Interviewer: The surface this binder covers is mostly helical, with arginines and a glutamate set around small side chains and a leucine. It belongs to a Chloroflexus histidine kinase/HSP90-like ATPase domain-containing protein.

The target sequence is: MKHIQTQKITVSNDADLILLRQILRQSTRTMGFSPAKQARITAAISEVLRACIAHFCTNDVSIHCEDNNHTHALVIECDTDGETYHRVANQPSVQTAYQLIDDVKVKSSPFGYHIEFRIGVA

The starting minibinder, 87 residues long, is: MRVILQTLAPDGDPEDPSDWDPRIVPEEEADDIVEQLVESGEIDRYRILYLDDDGEIYIFEYYSYANGRFRLVALLDPETGRPTPIQ

Modelled complex:
Amino acid sequence: MKHIQTQKITVSNDADLILLRQILRQSTRTMGFSPAKQARITAAISEVLRACIAHFCTNDVSIHCEDNNHTHALVIECDTDGETYHRVANQPSVQTAYQLIDDVKVKSSPFGYHIEFRIGVA
Amino acid sequence: MRVILQTLAPDGDPEDPSDWDPRIVPEEEADDIVEQLVESGEIDRYRILYLDDDGEIYIFEYYSYANGRFRLVALLDPETGRPTPIQ
Repeated sequence: MKHIQTQKITVSNDADLILLRQILRQSTRTMGFSPAKQARITAAISEVLRACIAHFCTNDVSIHCEDNNHTHALVIECDTDGETYHRVANQPSVQTAYQLIDDVKVKSSPFGYHIEFRIGVA
Repeated sequence: MRVILQTLAPDGDPEDPSDWDPRIVPEEEADDIVEQLVESGEIDRYRILYLDDDGEIYIFEYYSYANGRFRLVALLDPETGRPTPIQ
């Protein structure tokens, strides 16, 4: 099983989305996801972040893998402000994006919301 | 039902997966979105990934613009991403 180094990116505009897409494609390929799952993960995360930047939100995104005795997963974490989170979460395309991901967890934080996307390589 | 619509700019590299810009759109709106992007000069190729009820990709169509129209040039294998040419 291949691992990735933790990568961090700030996403605030269309150019940043291009870089995010490159990181997602490379990370999912390196971890051994099928081509279909690589495309699905990239589309889902890109849709969420596109919706966020449409509201002029800057998002800190962290991408890493977790590997232990019984899990091997890609973990993507986003920090976003509360106003953006509420406007974005109700969009049908974003709801579809959440459904394409195995596990999505959302926690409030002092500065807004922390969203965790977890996808098993299986 | 929604689909993943992947578009490629005229200067994009079709062999670079990251050059394809993905969007999640209603299936019934995909043709209109593509037409608008072609008219504005923003794309000349697109792919449509159809999703089943479980979110798995089951049809993967590739379209290219030539001679004033889009034509289906390949069906791609969802598992491998490899093309099966259209006769």

How is each step judged?

Designer: Against the baseline, meaning the best design so far. Every structure and outcome reflects a computed view of the interface, not a laboratory measurement.

Interviewer: Is the binder likely to gain or lose affinity with E56W?

Designer: It is predicted to lose a great deal. The binder's E56, in a loop, forms a salt bridge with target R40. Tryptophan cannot pair that way, and the variant has no reliable placement on the target.

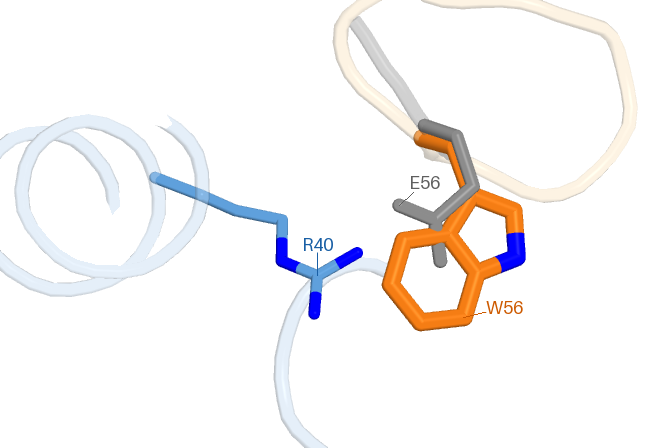
E56W beside target R40, with the old side chain in gray, the new one in orange and the target in blue. In every panel, a dashed line is a polar contact in that particular model; a bond that most other predictions lack is treated as absent in the text.

Interviewer: Does P22S undermine what the baseline does well?

Designer: Yes, the prediction is far worse. In the binder's second strand, P22 rests against target R21 and A43, and its backbone hydrogen-bonds to target R50. Serine leaves the docking uncertain, perhaps because it lacks proline's rigid, nonpolar ring.

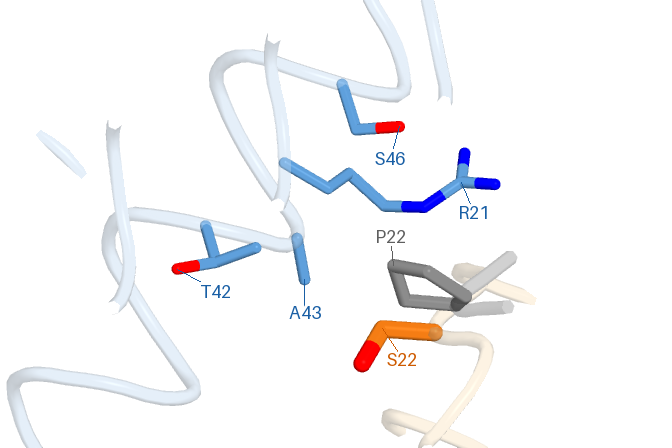
P22S with target R21, T42, A43 and S46.

Interviewer: What does I24H do to binding?

Designer: It severely impairs predicted binding. On the same strand, I24 lies against target E47, T96 and A97, with a backbone hydrogen bond to E47. Histidine yields no convincing complex, suggesting that a flat, polar ring fits poorly there.

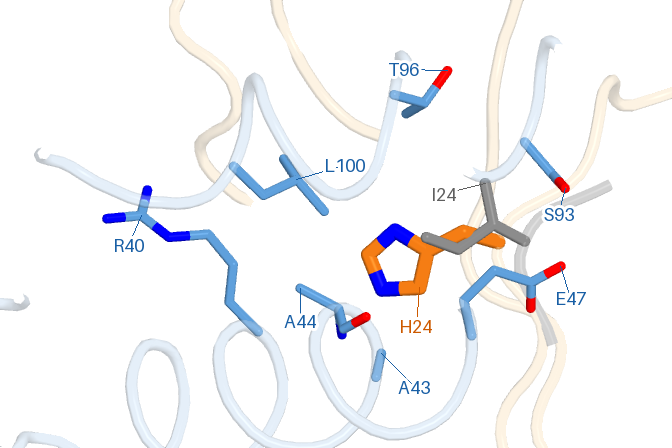
I24H laid onto the earlier pose, with target residues including E47, S93 and T96.

Interviewer: Is Q36E likely to raise or lower affinity?

Designer: It is predicted to raise it, and becomes the baseline. This position in the binder's first helix makes no lasting target contact before or after, and binder P78 loses its backbone hydrogen bond to target A36. The contacts don't explain the gain.

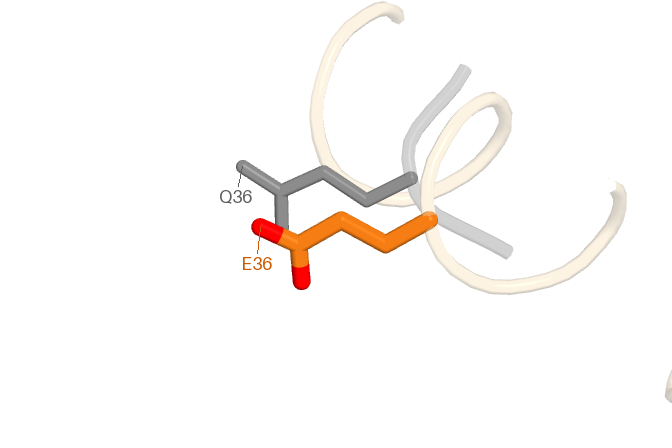
Q36E, with no target residue near enough to draw.

Interviewer: Does I24T undermine that baseline?

Designer: Yes, badly, in the prediction. The binder's isoleucine fits against target E47, S93, T96 and A97, whereas the variant finds no dependable pose. Threonine is also branched, but probably too small and polar.

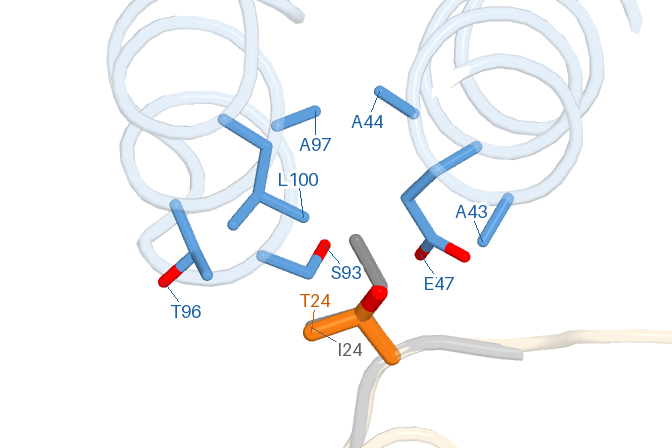
I24T laid onto the earlier pose, with target residues including E47, S93, T96 and A97.

Interviewer: Explain what G55M, S64A and L76I do together.

Designer: They enhance predicted binding, and all are carried forward. The binder's loop residue G55 only grazes target R40 and L100. Methionine lies against target Q99 and L100, with a backbone hydrogen bond to R40. Binder I57 also gains contact with target R40, and binder P78 recovers its bond to target A36. The strand positions 64 and 76 stay off the interface, so methionine is a plausible contributor, but nothing isolates it.

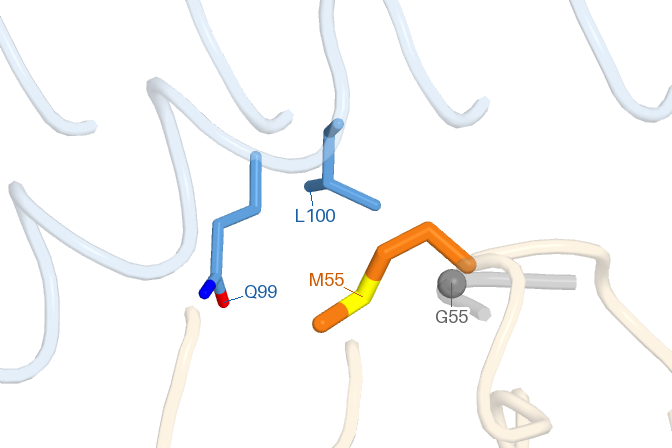
G55M with target Q99 and L100.

Interviewer: Should Y50L gain or lose affinity?

Designer: A large loss is predicted. Neither residue at this position in the binder's third strand steadily touches the target. Binder M55 loses its hydrogen bond to target R40, while binder S18 gains contact with target R25. The tyrosine may support the binder's fold, but the contacts leave that open.

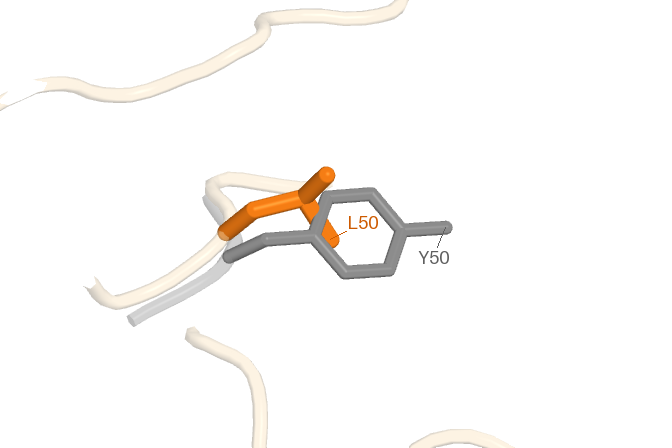
Y50L, with no target residue close enough to show.

Interviewer: Does F60W undermine the existing interface?

Designer: No, it is predicted to build on it, and joins the baseline. In the binder's fourth strand, F60 has no steady target contact. Tryptophan reaches target P35 and A39, so its larger ring probably covers a nonpolar patch that phenylalanine misses.

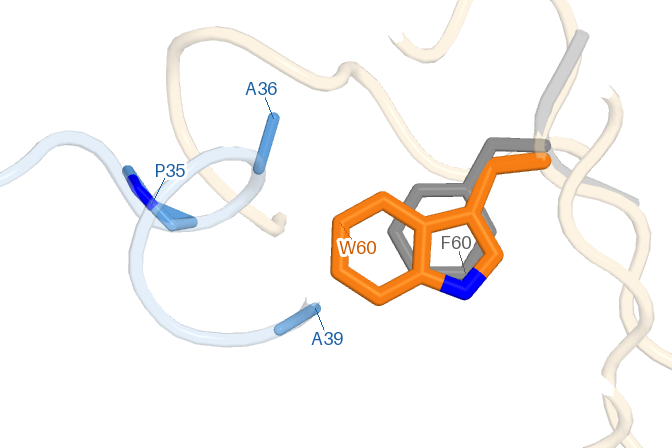
F60W with target P35, A36 and A39.

Interviewer: How does I24Y affect binding?

Designer: Modelled binding is much weaker. Tyrosine keeps the backbone bond to target E47 and touches target T96 and L100, but gives up the packing against E47, S93 and A97. Other contacts go too, including the salt bridge from binder D16 to target R25. The ring seems too bulky to sit where isoleucine does.

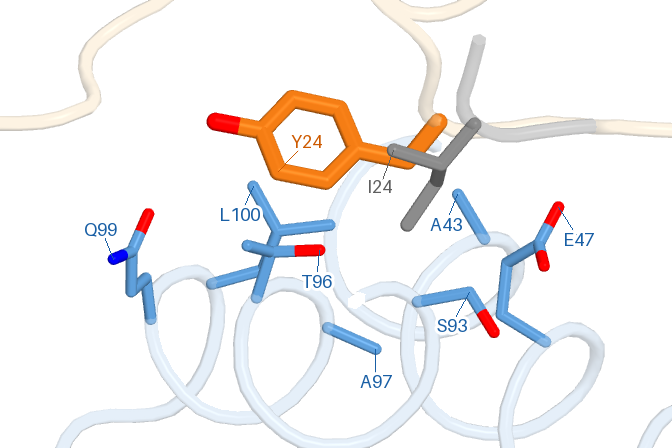
I24Y with target residues including E47, T96 and L100.

Interviewer: Assess the affinity with R2T, D21Y and P22Y combined.

Designer: It is expected to fall sharply. In the binder's first strand, T2 keeps R2's contact with target T96 but loses P92. Binder D21 has salt bridges to target R21 and R50, while tyrosine offers packing and a hydrogen bond to R50. Binder Y22 adds contacts with target A39 and R25, yet binder D16 and S18 lose their bonds to target R25 and R21. Losing charge pairing may outweigh the extra packing, though no single mutation can be blamed.

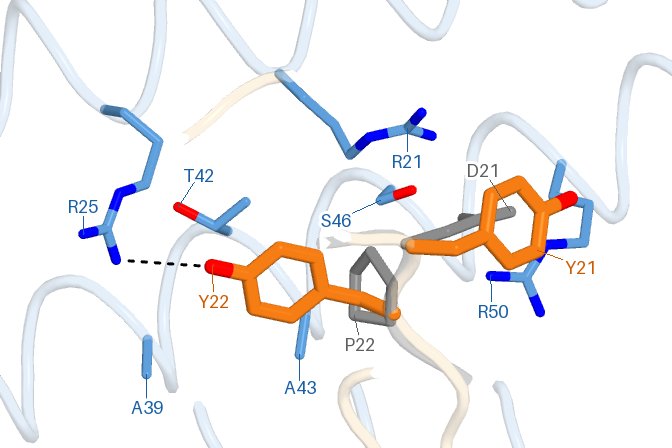
P22Y and D21Y with target residues including R21, R25, A39 and R50.

Interviewer: Does L49V undermine the baseline?

Designer: No, it keeps pace in the prediction, and the baseline stays as it is. In the binder's third strand, L49 only brushes target A39, and valine has no steady contact, so there is apparently little to lose.

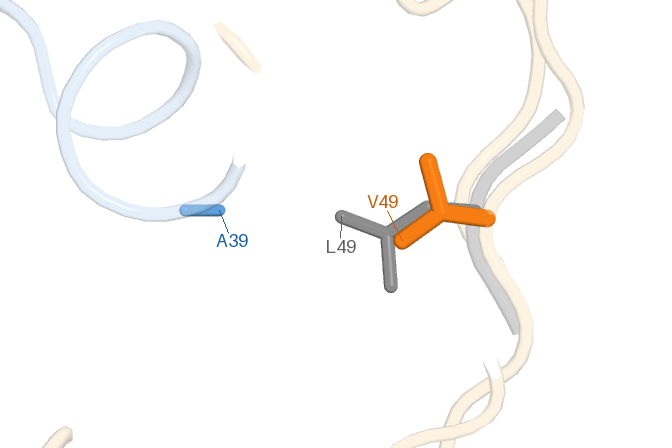
L49V with target A39.

Interviewer: What do P22T, R23D and P78I do to binding?

Designer: They greatly impair predicted binding, leaving no trustworthy pose. Binder R23 lies against the like-charged target R50, so aspartate might look attractive. But this step also replaces binder P22, which nestles against target R21, T42 and A43, and binder P78, whose loop backbone bonds to target A36. Their effects can't be separated.

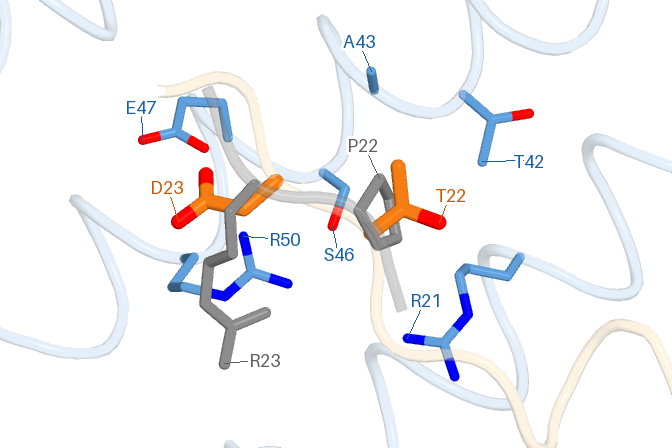
P22T and R23D laid onto the earlier pose, with target residues including R21, A43 and R50.

Interviewer: Is affinity likely to rise or fall with D16Y, M55A and E56W?

Designer: It is predicted to fall steeply. These binder loop mutations remove D16's salt bridge to target R25, M55's contacts with target R40, Q99 and L100, and E56's salt bridge to R40, which tryptophan merely skims. Any of those losses could contribute.

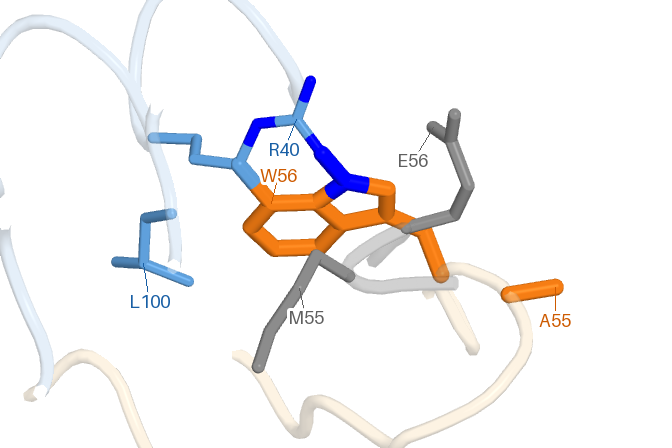
M55A and E56W with target R40 and L100, the old binder laid onto the new pose.

Interviewer: Do Q6K, Y50E and I59D undermine the baseline?

Designer: Yes, the computed result is far worse. Binder position 6 grazes target A39 either way, and binder positions 50 and 59 stay off the target. Yet contacts elsewhere disappear, including binder W60's with target A39. New charges in these strands may disturb the binder's sheet.

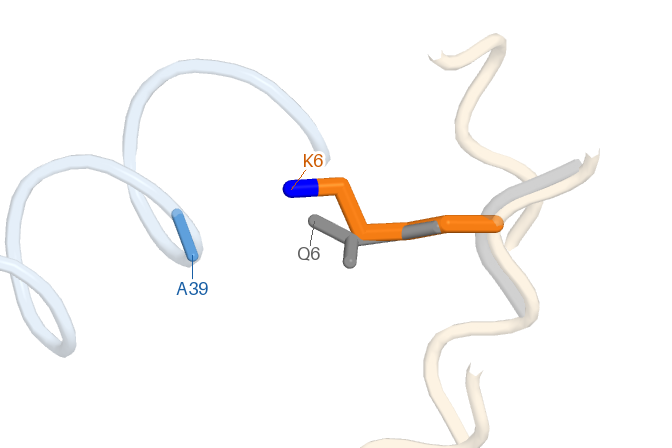
Q6K with target A39.

Interviewer: Explain what P22Q does.

Designer: It strongly impairs modelled binding. Glutamine retains the contact with target A43 and the backbone bond to target R50, but loses proline's packing against target R21 and T42. Binder D16 and S18 lose their bonds as well. As with serine, the likely problem is the missing ring, which may hold this stretch in shape.

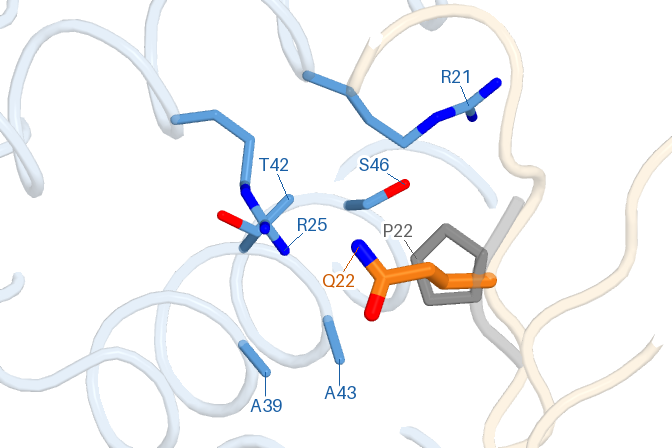
P22Q with target residues including R21, T42 and A43.

Interviewer: Is I57W likely to gain or lose affinity?

Designer: The prediction is a heavy loss. The binder's loop residue I57 sits against target A36 and R40, while tryptophan holds no steady contact. Some contacts with target R21 and R25 also vanish, suggesting that the extra bulk shifts the binder.

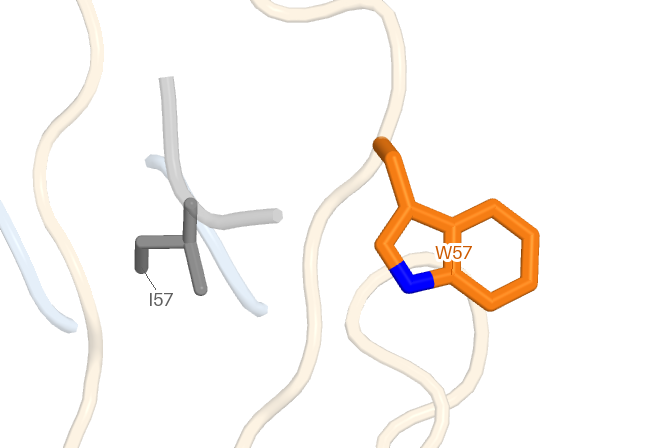
I57W, the old binder laid onto the new pose, with no target residue near enough to draw.

Interviewer: Does E56Q undermine the interface?

Designer: No, predicted binding holds about level, and the baseline keeps E56. Glutamine replaces the salt bridge to target R40 with a hydrogen bond. Set beside E56W, this suggests that a flexible polar partner matters more than the charge.

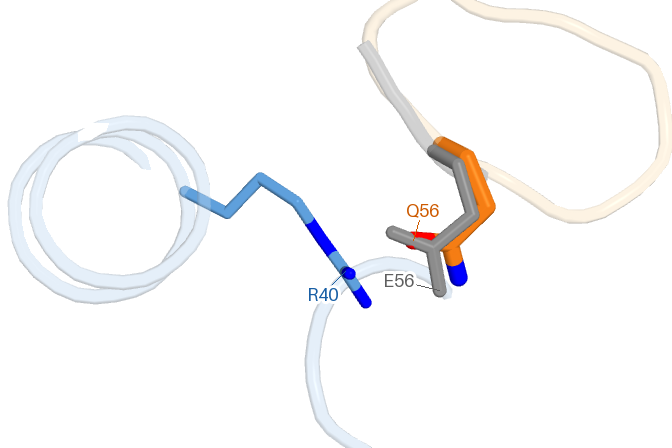
E56Q with target R40.

Interviewer: What does I24T do to binding on the current baseline?

Designer: It again severely impairs predicted binding. The isoleucine's fit against target E47, S93, T96 and A97 gives way to uncertain docking. The gains elsewhere apparently cannot compensate.

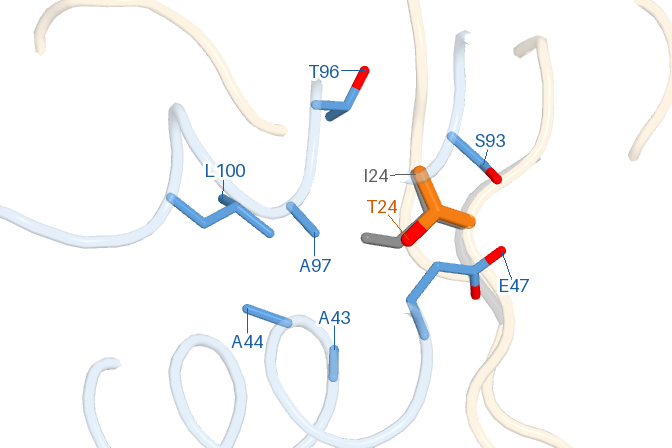
I24T overlaid on the earlier pose, with target residues including E47, S93, T96 and A97.

Interviewer: Which design is best overall?

Designer: The one carrying Q36E, G55M, F60W, S64A and L76I. It is predicted to be far better than the start, with a confidently modelled interface.

Its sequence is: MRVILQTLAPDGDPEDPSDWDPRIVPEEEADDIVEELVESGEIDRYRILYLDDDMEIYIWEYYAYANGRFRLVALIDPETGRPTPIQ

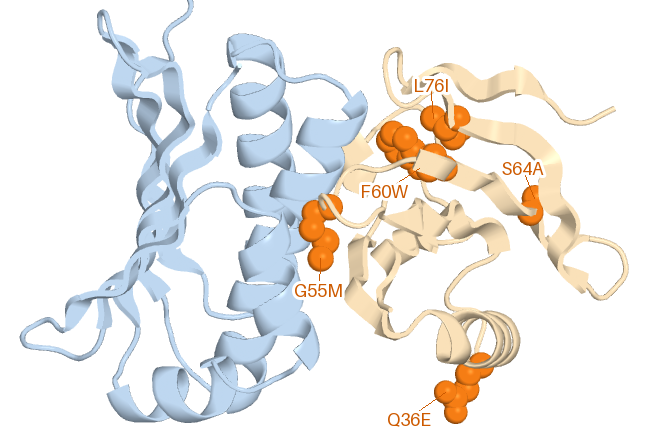
The final complex, with the target in pale blue, the binder in pale orange and side chains that differ from the start as orange spheres.

Interviewer: What does this target want from a binder?

Designer: The predictions favor a strand with proline at binder position 22 and isoleucine at 24, their compact side chains against the target's helices and their backbones bonded to target R50 and E47. Around it, they favor partners for the target's arginines: binder D16 for R25, binder D21 for R21 and R50, and glutamate or glutamine at binder 56 for R40. The case for the aspartates is less certain, since they change only alongside other residues.

For packing, they favor binder W60 over target P35 and A39, binder I57 against target A36 and R40, and possibly binder M55 against target Q99 and L100. They argue against replacing the binder's P22 or Y50, putting polar or aromatic side chains at 24, or placing tryptophan at 56 or 57. Extra bulk appears to help where it reaches uncovered surface, and to hurt where the existing side chain already fits.